# Fitting a minibinder to a glutaredoxin family protein

Our starting design is an 84-residue minibinder with several strands and one helix, set against a glutaredoxin family protein from an Actinomycetes bacterium. Every structure and binding change here is a computer's prediction, not a laboratory observation.

Target: MRVVSLYVGRDCHLCDIARSALGRLAEQERFVIDEIDITAVPALEAVYREWIPVVEVDRERISVYRVEEEPLLAHLRKAPLGDVTMSADPRSL

Starting design: GKWLPFTINFDGKTFNAKAKKLKNGLIKAIVTDEKGNTSIWILDSKKITATLVDHDSKIPKEDLEMLEHYGRLALIQILIIQAQ

In silico complex, binder last:
């Protein structure tokens, strides 16, 4: 299973456009969208706010401000994506 | 503190990891591959980084690069869930 991370904020028209574009791509290509609202976690907001919407796969930021289909699909086809699975509640950390 | 276990999977490989919060607010993570080789990481929730501190020399460089990425993703997942 492949994961595409989408970082978004509130009142973000470009984020709405990116969400819709990724949703359509996920119907054609097999990947999961991991949407992250940076405003829910202050540390994430500080990192992503000026760039949202941000599309990331693995270590690579694929695009900022918009979904760029060709770069994203090229990346997904090059290497199989992994996963991170929490075995216990992270709030215990 | 308590160790939080989690699993990283990529390229058909499974990595068993655990993370612990340190006194300075950074997070120490220990990642073990299927052969028992370990790597040690520091996660910075303020910078959203995973920095390699030490590793068994038998671990392929490619796996260390993928673990850096999934370490950052794990950190993001932890922060999101903790905010809930």
């Amino acid at each position: 299973m492949r994961v595409v991370s989408l970082y978004v904020g509130r009142d973000c028209h470009l984020c709405d456009i990116a969400r819709s574009a990724l949703g359509r791509l996920a119907e054609q290509e097999r990947f999961v969208i991991d949407e992250i609202d940076i405003t829910a976690v202050p540390a994430l907001e500080a990192v992503y706010r000026e760039w949202i919407p941000v599309v990331e796969v693995d270590r690579e930021r694929i695009s900022v401000y918009r979904v760029e289909e060709e770069p994203l699909l090229a990346h997904l086809r090059k290497a199989p994506l992994g996963d991170v699975t929490m075995s216990a509640d992270p709030r215990s950390l | 503190g308590k160790w939080l276990p989690f699993t990283i999977n990529f390229d058909g490989k499974t990595f068993n990891a655990k993370a612990k919060k340190l006194k300075n607010g950074l997070i120490k993570a220990i990642v073990t591959d299927e052969k028992g080789n370990t790597s040690i990481w520091i996660l910075d929730s303020k910078k959203i980084t995973a920095t390699l501190v030490d590793h068994d020399s038998k671990i392929p460089k490619e796996d260390l690069e993928m673990l850096e990425h999934y370490g950052r993703l794990a950190l993001i997942q932890i922060l999101i869930i903790q905010a809930q």

The binder's first strand pairs with the target's C-terminal stretch, with backbone hydrogen bonds from P5, T7 and N9 to the target's S87, T85 and D83. Its helix lies along the target's V84, M86 and P90. The binder's I48, I76, L79 and I80 cover a greasy patch formed by the target's I36, V41, L44 and V47.

Each new design modifies the incumbent, the best design so far, and is compared with it. Changes always refer to binder residues.

## Design 1: H69P

What is the expected effect of H69P on binding?

Result: Little or none is predicted, so the starting design stays.

H69, in the helix, rests against the target's D58 and R59 and hydrogen-bonds to their backbone. Proline cannot donate such bonds and makes no lasting contact here. The binder's L73 picks up contact with the target's D58, which may offset the loss.

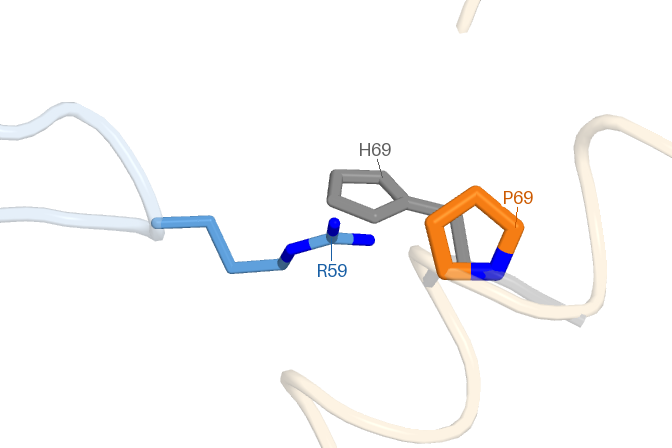
H69P near the target's R59, with the old binder laid onto the new pose, the old side chain gray, the new one orange and target residues blue. These views use one predicted model apiece and draw its polar contacts as dashes; only those that persist from model to model count as bonds in the text.

## Design 2: K20V

How does K20V affect binding?

Result: Favorably, in the prediction. This becomes the incumbent.

Position 20, on the second strand, only grazes the target's L93 as either lysine or valine. The binder's I81 gains contact with the target's R91, while its K21 loses the target's L93. These shifts offer no clear explanation, though valine's preference for strands may steady the fold.

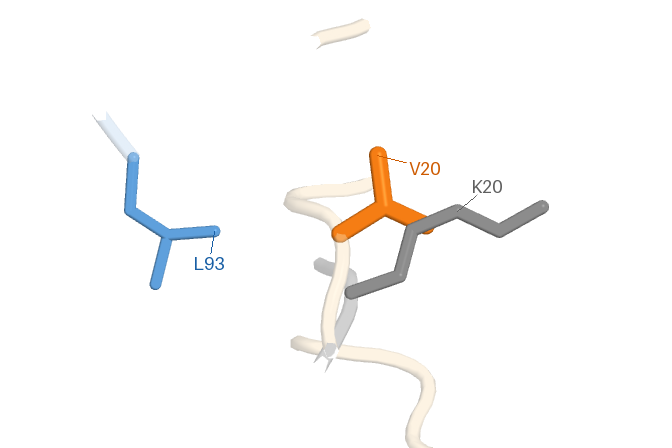
K20V beside the target's L93.

## Design 3: K2W, T7A and Q82E

If we can only afford improvements, does K2W with T7A and Q82E qualify?

Result: No, predicted binding goes down, and the incumbent stays.

In the incumbent, K2 sits in a loop brushing the target's S92 and L93, T7 pairs with its T85, and Q82 hydrogen-bonds to its P90 backbone. The variant has no reliable placement. Alanine favors strands less than threonine does, and glutamate lacks glutamine's side-chain hydrogen-bond donor, but neither can be singled out.

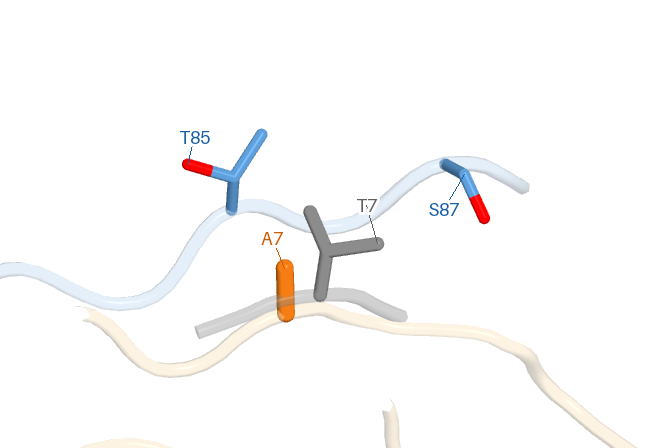
T7A near the target's T85 and S87.

## Design 4: I48F

What should we expect from I48F?

Result: Much weaker predicted binding, so it is dropped.

I48, on the fifth strand, nestles against A43, L44 and V47 on a target helix. With phenylalanine, the model cannot settle on a bound arrangement. Both side chains are hydrophobic, so the likely trouble is shape: a broad, rigid ring may not fit where isoleucine does.

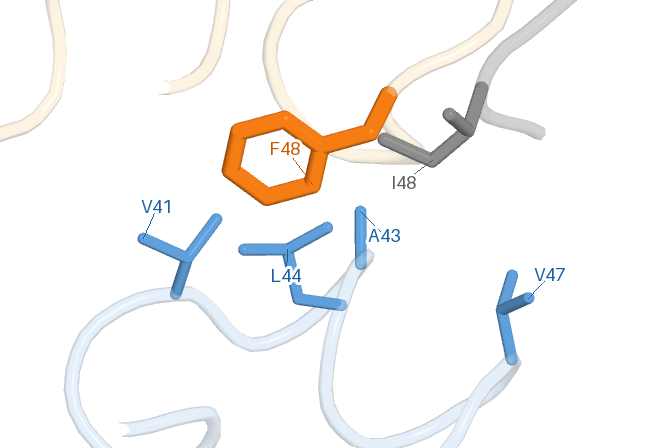
I48F laid onto the earlier design's pose, with the target's V41, A43, L44 and V47.

## Design 5: F6W, L73E and I76Q

What is the impact of combining F6W, L73E and I76Q?

Result: Strongly negative, by prediction. None is kept.

F6 on the first strand touches the target's M86, while L73 and I76 in the helix meet its R59 and L44. The variant's position is uncertain. Tryptophan might crowd the paired strands, and glutamine is a poor partner for leucine, but the changes cannot be judged separately.

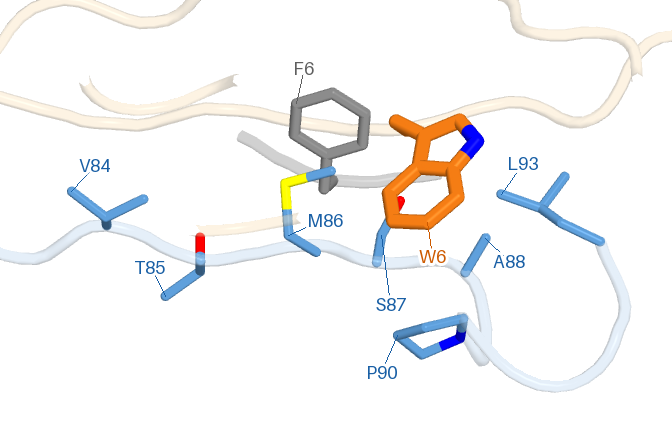
F6W beside the target's V84 to A88, P90 and L93.

## Design 6: H69P

Does H69P make the cut on the incumbent carrying K20V?

Result: It does. Predicted binding rises, and the proline is carried forward.

In this background, histidine simply leans on the target's R59, as does proline, so position 69 has no hydrogen bonds to forfeit. The binder's L73 and L79 gain contact with the target's V84 and A43. Against that, its Y70 loses a hydrogen bond to the target's G82, and its R72 nears the like-charged target residue R61. The contrast with design 1 suggests that context matters.

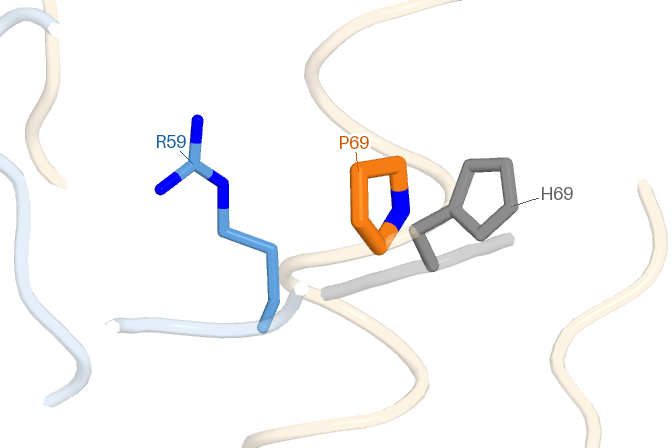
H69P against the target's R59.

## Design 7: F10S, I27L and L73E

What are F10S, I27L and L73E expected to do together?

Result: Strengthen predicted binding greatly. All three enter the incumbent.

E73 keeps leucine's contacts with the target's R59 and V84 and adds a salt bridge to R59. On the first strand, F10 only skims the target's L81 and G82, whereas S10 hydrogen-bonds to that L81's backbone. On the third strand, L27 gives up isoleucine's contact with the target's L93.

Elsewhere, the binder's Q77 gains a hydrogen bond to the target's V84 backbone, and its R72 loses both a salt bridge with the target's E56 and the close approach to R61. The new polar pairings plausibly help, but L73E also appears in design 5 and is never tested alone.

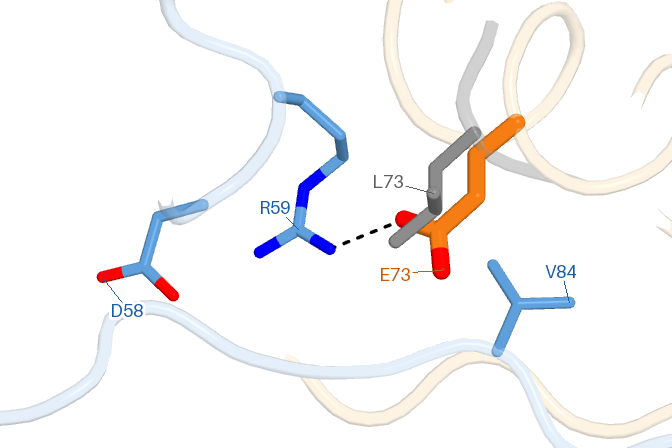
L73E with the target's D58, R59 and V84.

## Design 8: K28L, I40E and I81K

How would we describe the effect of K28L, I40E and I81K?

Result: Very negative, the model suggests. The incumbent stands.

Positions 28 and 40, on the third and fourth strands, have no regular target contact before or after. In the helix, K81 keeps isoleucine's contacts with the target's P90 and R91 but brings a positive charge near that arginine. Repulsion is one possibility, and a disturbed binder fold is another.

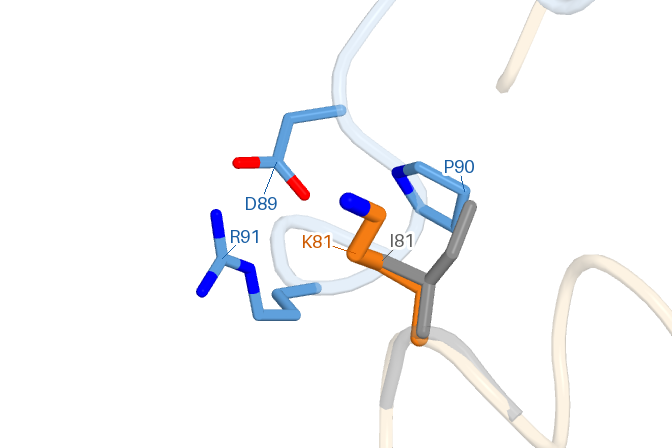
I81K near the target's D89, P90 and R91.

## Design 9: I81K

Does I81K alone earn a place?

Result: No, predicted binding is about flat.

Lysine's long hydrocarbon stem still lies against the target's P90 and R91, this time without the close approach of like charges. The binder's I78 also gains contact with the target's L93. I81K by itself therefore does not account for design 8.

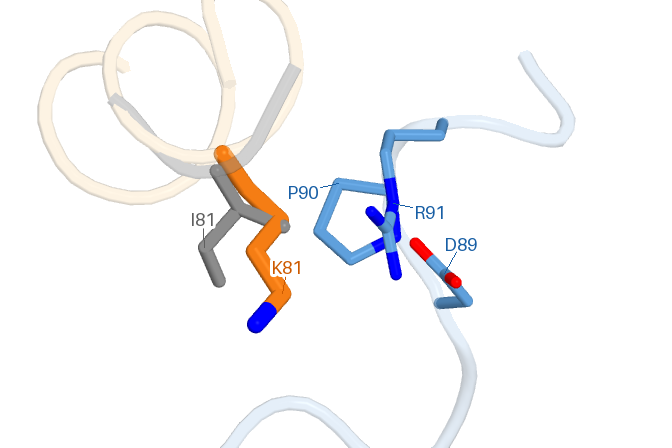
I81K as a single change, with the target's D89, P90 and R91.

## Design 10: K28L, E68K and I81K

What is the forecast for K28L, E68K and I81K?

Result: A large drop in predicted binding, so the set is discarded.

In the incumbent, neither K28 nor the helix residue E68 holds on to the target, while I81 meets its P90 and R91. No dependable complex emerges for the variant. K28L is a suspect, since it also appears in design 8, but it is never isolated, and reversing the charge at 68 could matter too.

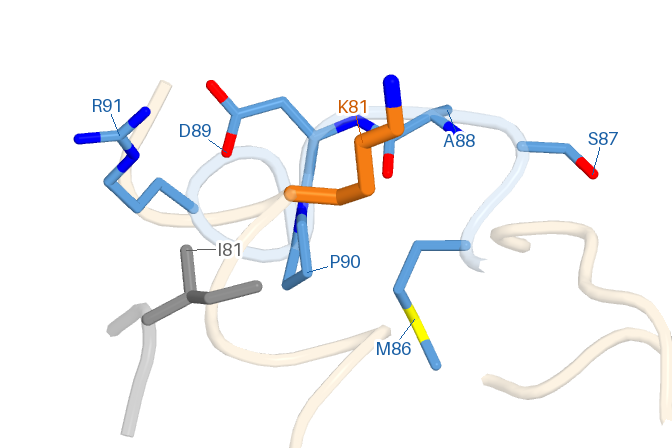
I81K laid onto the earlier design's pose, with the target's M86 through R91.

## Design 11: R72Q

What impact does R72Q have?

Result: A sharply negative one, in the model. Arginine stays.

R72 reaches from the helix to hydrogen-bond with the target's Y48. With glutamine, the binder has no convincing position. Glutamine can form hydrogen bonds too, so arginine's greater reach or its charge may be what counts.

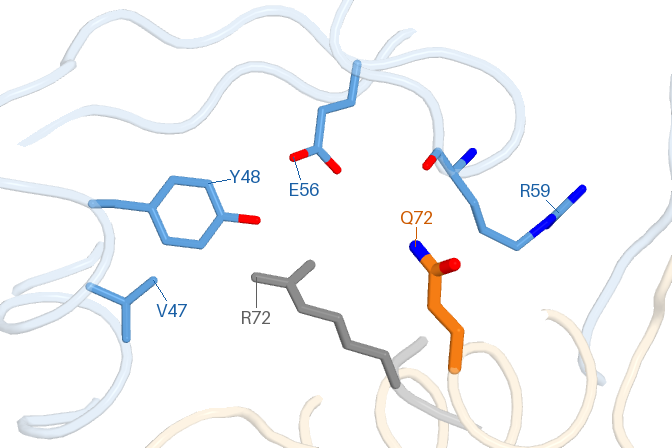
R72Q laid onto the earlier design's pose, with the target's V47, Y48, E56 and R59.

## Design 12: P5N, I48D and Q82F

Are P5N, I48D and Q82F worth paying for?

Result: No, predicted binding falls steeply.

The incumbent's P5 pairs with the target's S87 and touches its A88, I48 covers its A43, L44 and V47, and Q82 hydrogen-bonds to its P90. The variant cannot be placed with confidence. Aspartate on a greasy patch is an obvious concern, but asparagine also removes proline's rigidity, and phenylalanine has no polar group.

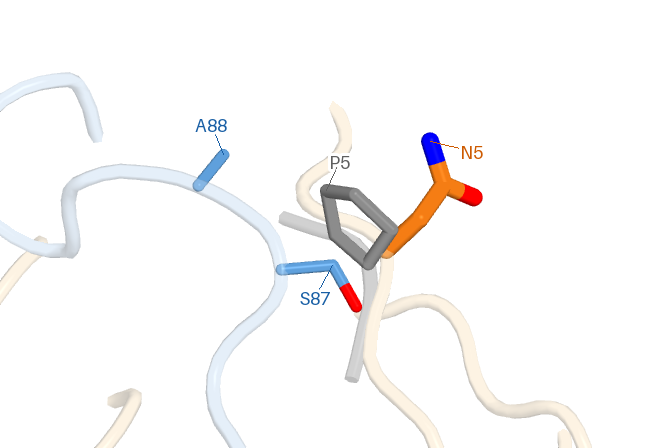
P5N laid onto the earlier design's pose, with the target's S87 and A88.

## Design 13: R72F

What effect should R72F have?

Result: Binding is expected to weaken greatly, and the incumbent holds.

Phenylalanine cannot reproduce arginine's hydrogen bond to the target's Y48, and the bound arrangement is unresolved. With both a polar and an aromatic replacement faring badly, this position seems to favor a long, positively charged side chain.

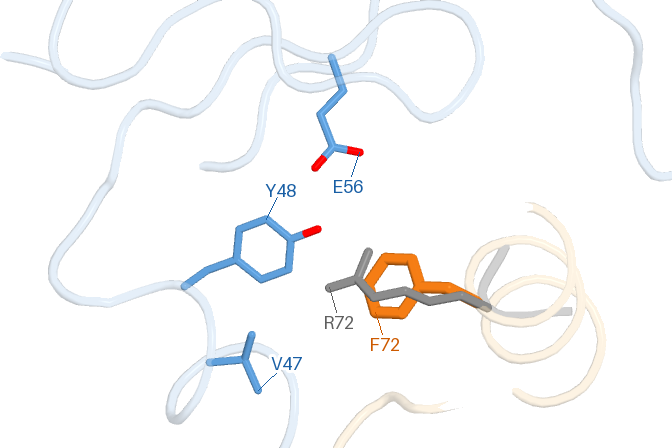
R72F laid onto the earlier design's pose, with the target's V47, Y48 and E56.

## Design 14: N24D, I40E and G71L

How do N24D, I40E and G71L bear on binding?

Result: Positively, by prediction. All three are carried forward.

These positions lie in a loop, the fourth strand and the helix, and none makes sustained target contact before or after. The contacts do not explain the gain. Leucine favors helices far more than glycine does, and the added acids may suit the binder's surface, so the benefit could be internal.

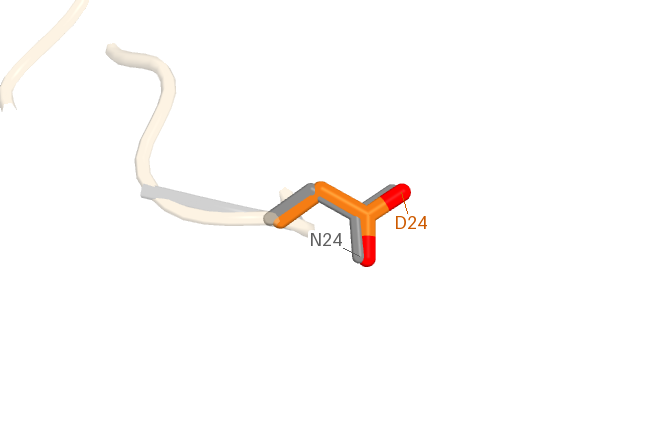
N24D, with no target residue close enough to be drawn.

## Design 15: L27M, A74Y and Q82E

Do L27M, A74Y and Q82E qualify as an improvement?

Result: They don't. Predicted binding is much weaker.

Position 27 only brushes the target's L93 either way. In the helix, Y74 presses on the target's V84 and M86, which alanine scarcely reaches, while E82 loses glutamine's hydrogen bond to the target's P90. Meanwhile, the binder's L4 and P5 lose the target's A88, and its F6 loses the target's M86. Tyrosine may be wedging the first strand away, though the changes are not separated.

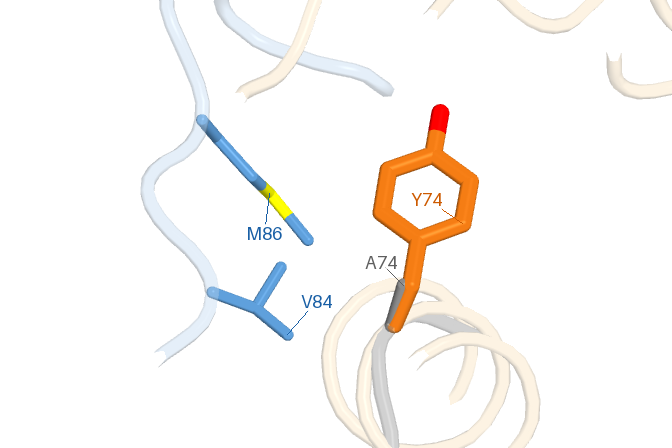
A74Y against the target's V84 and M86.

## Design 16: P69L

What is the expected effect of P69L?

Result: A large predicted loss of binding, so proline remains.

Proline sits against the target's R59, whereas leucine hardly reaches it. Farther along the helix, the binder's L79 loses the target's V41. Proline's compact ring may help set how the helix lies on the target.

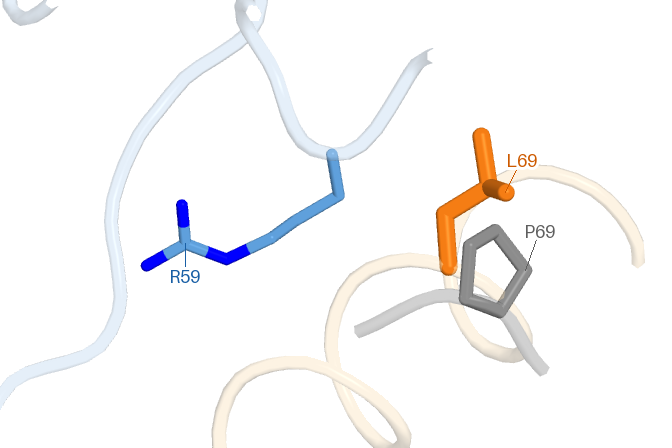
P69L beside the target's R59.

## Design 17: A19W

What is the impact of A19W?

Result: Negative, in the prediction. It is not kept.

A19, on the second strand, makes only glancing contact with the target's L93. Tryptophan engages both that residue and the target's P90, but the binder's L4 loses the target's A88 and P90, and its Q77 loses the target's M86. The big ring appears to displace existing contacts.

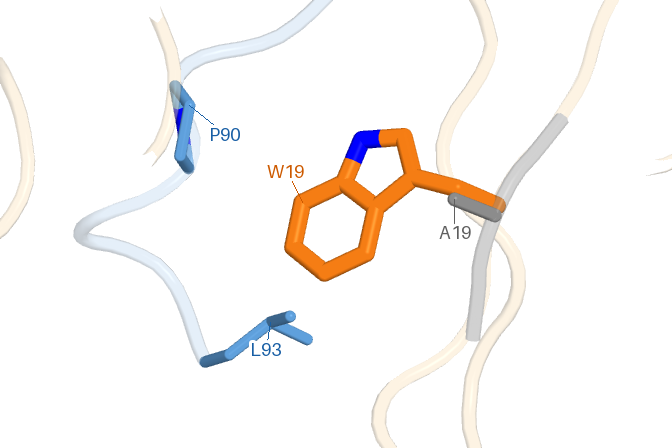
A19W against the target's P90 and L93.

## The best design

Design 14 is the overall best, with a confidently modelled interface and far better predicted binding than the start. It carries F10S, K20V, N24D, I27L, I40E, H69P, G71L and L73E.

Final design: GKWLPFTINSDGKTFNAKAVKLKDGLLKAIVTDEKGNTSEWILDSKKITATLVDHDSKIPKEDLEMLEPYLREALIQILIIQAQ

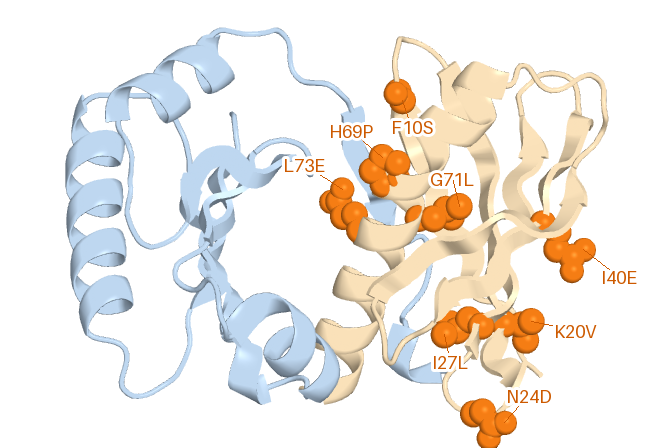
The final complex, with the target pale blue, the binder pale orange and side chains that differ from the start as orange spheres.

## What this target wants

The predictions favor a strand that pairs with the target's D83, T85 and S87 through the binder's N9, T7 and P5. Around it, the binder's hydrophobic L4, F6 and I78 cover the target's M86, A88, P90 and L93. The binder's Q77 and Q82 supply hydrogen bonds to the backbone of the target's V84 and P90.

On the greasy patch around the target's L44, they favor keeping the binder's aliphatic I48, I76, L79 and I80. Beside the target's R59, the best design offers compact P69, aromatic Y70 and acidic E73, although the salt bridge's own contribution is untested. Arginine is preferred at binder position 72, even though its bond to the target's Y48 is not a steady feature of the final model. Position 81 tolerates isoleucine or lysine.

The predictions discourage bulky rings at binder positions 19 and 48, leucine at 69, and glutamine or phenylalanine at 72. K28L, A74Y and replacements of Q82 also deserve caution, though they appear only in combinations. Extra contact at one position seems to be of little use when it costs contacts along the paired strand.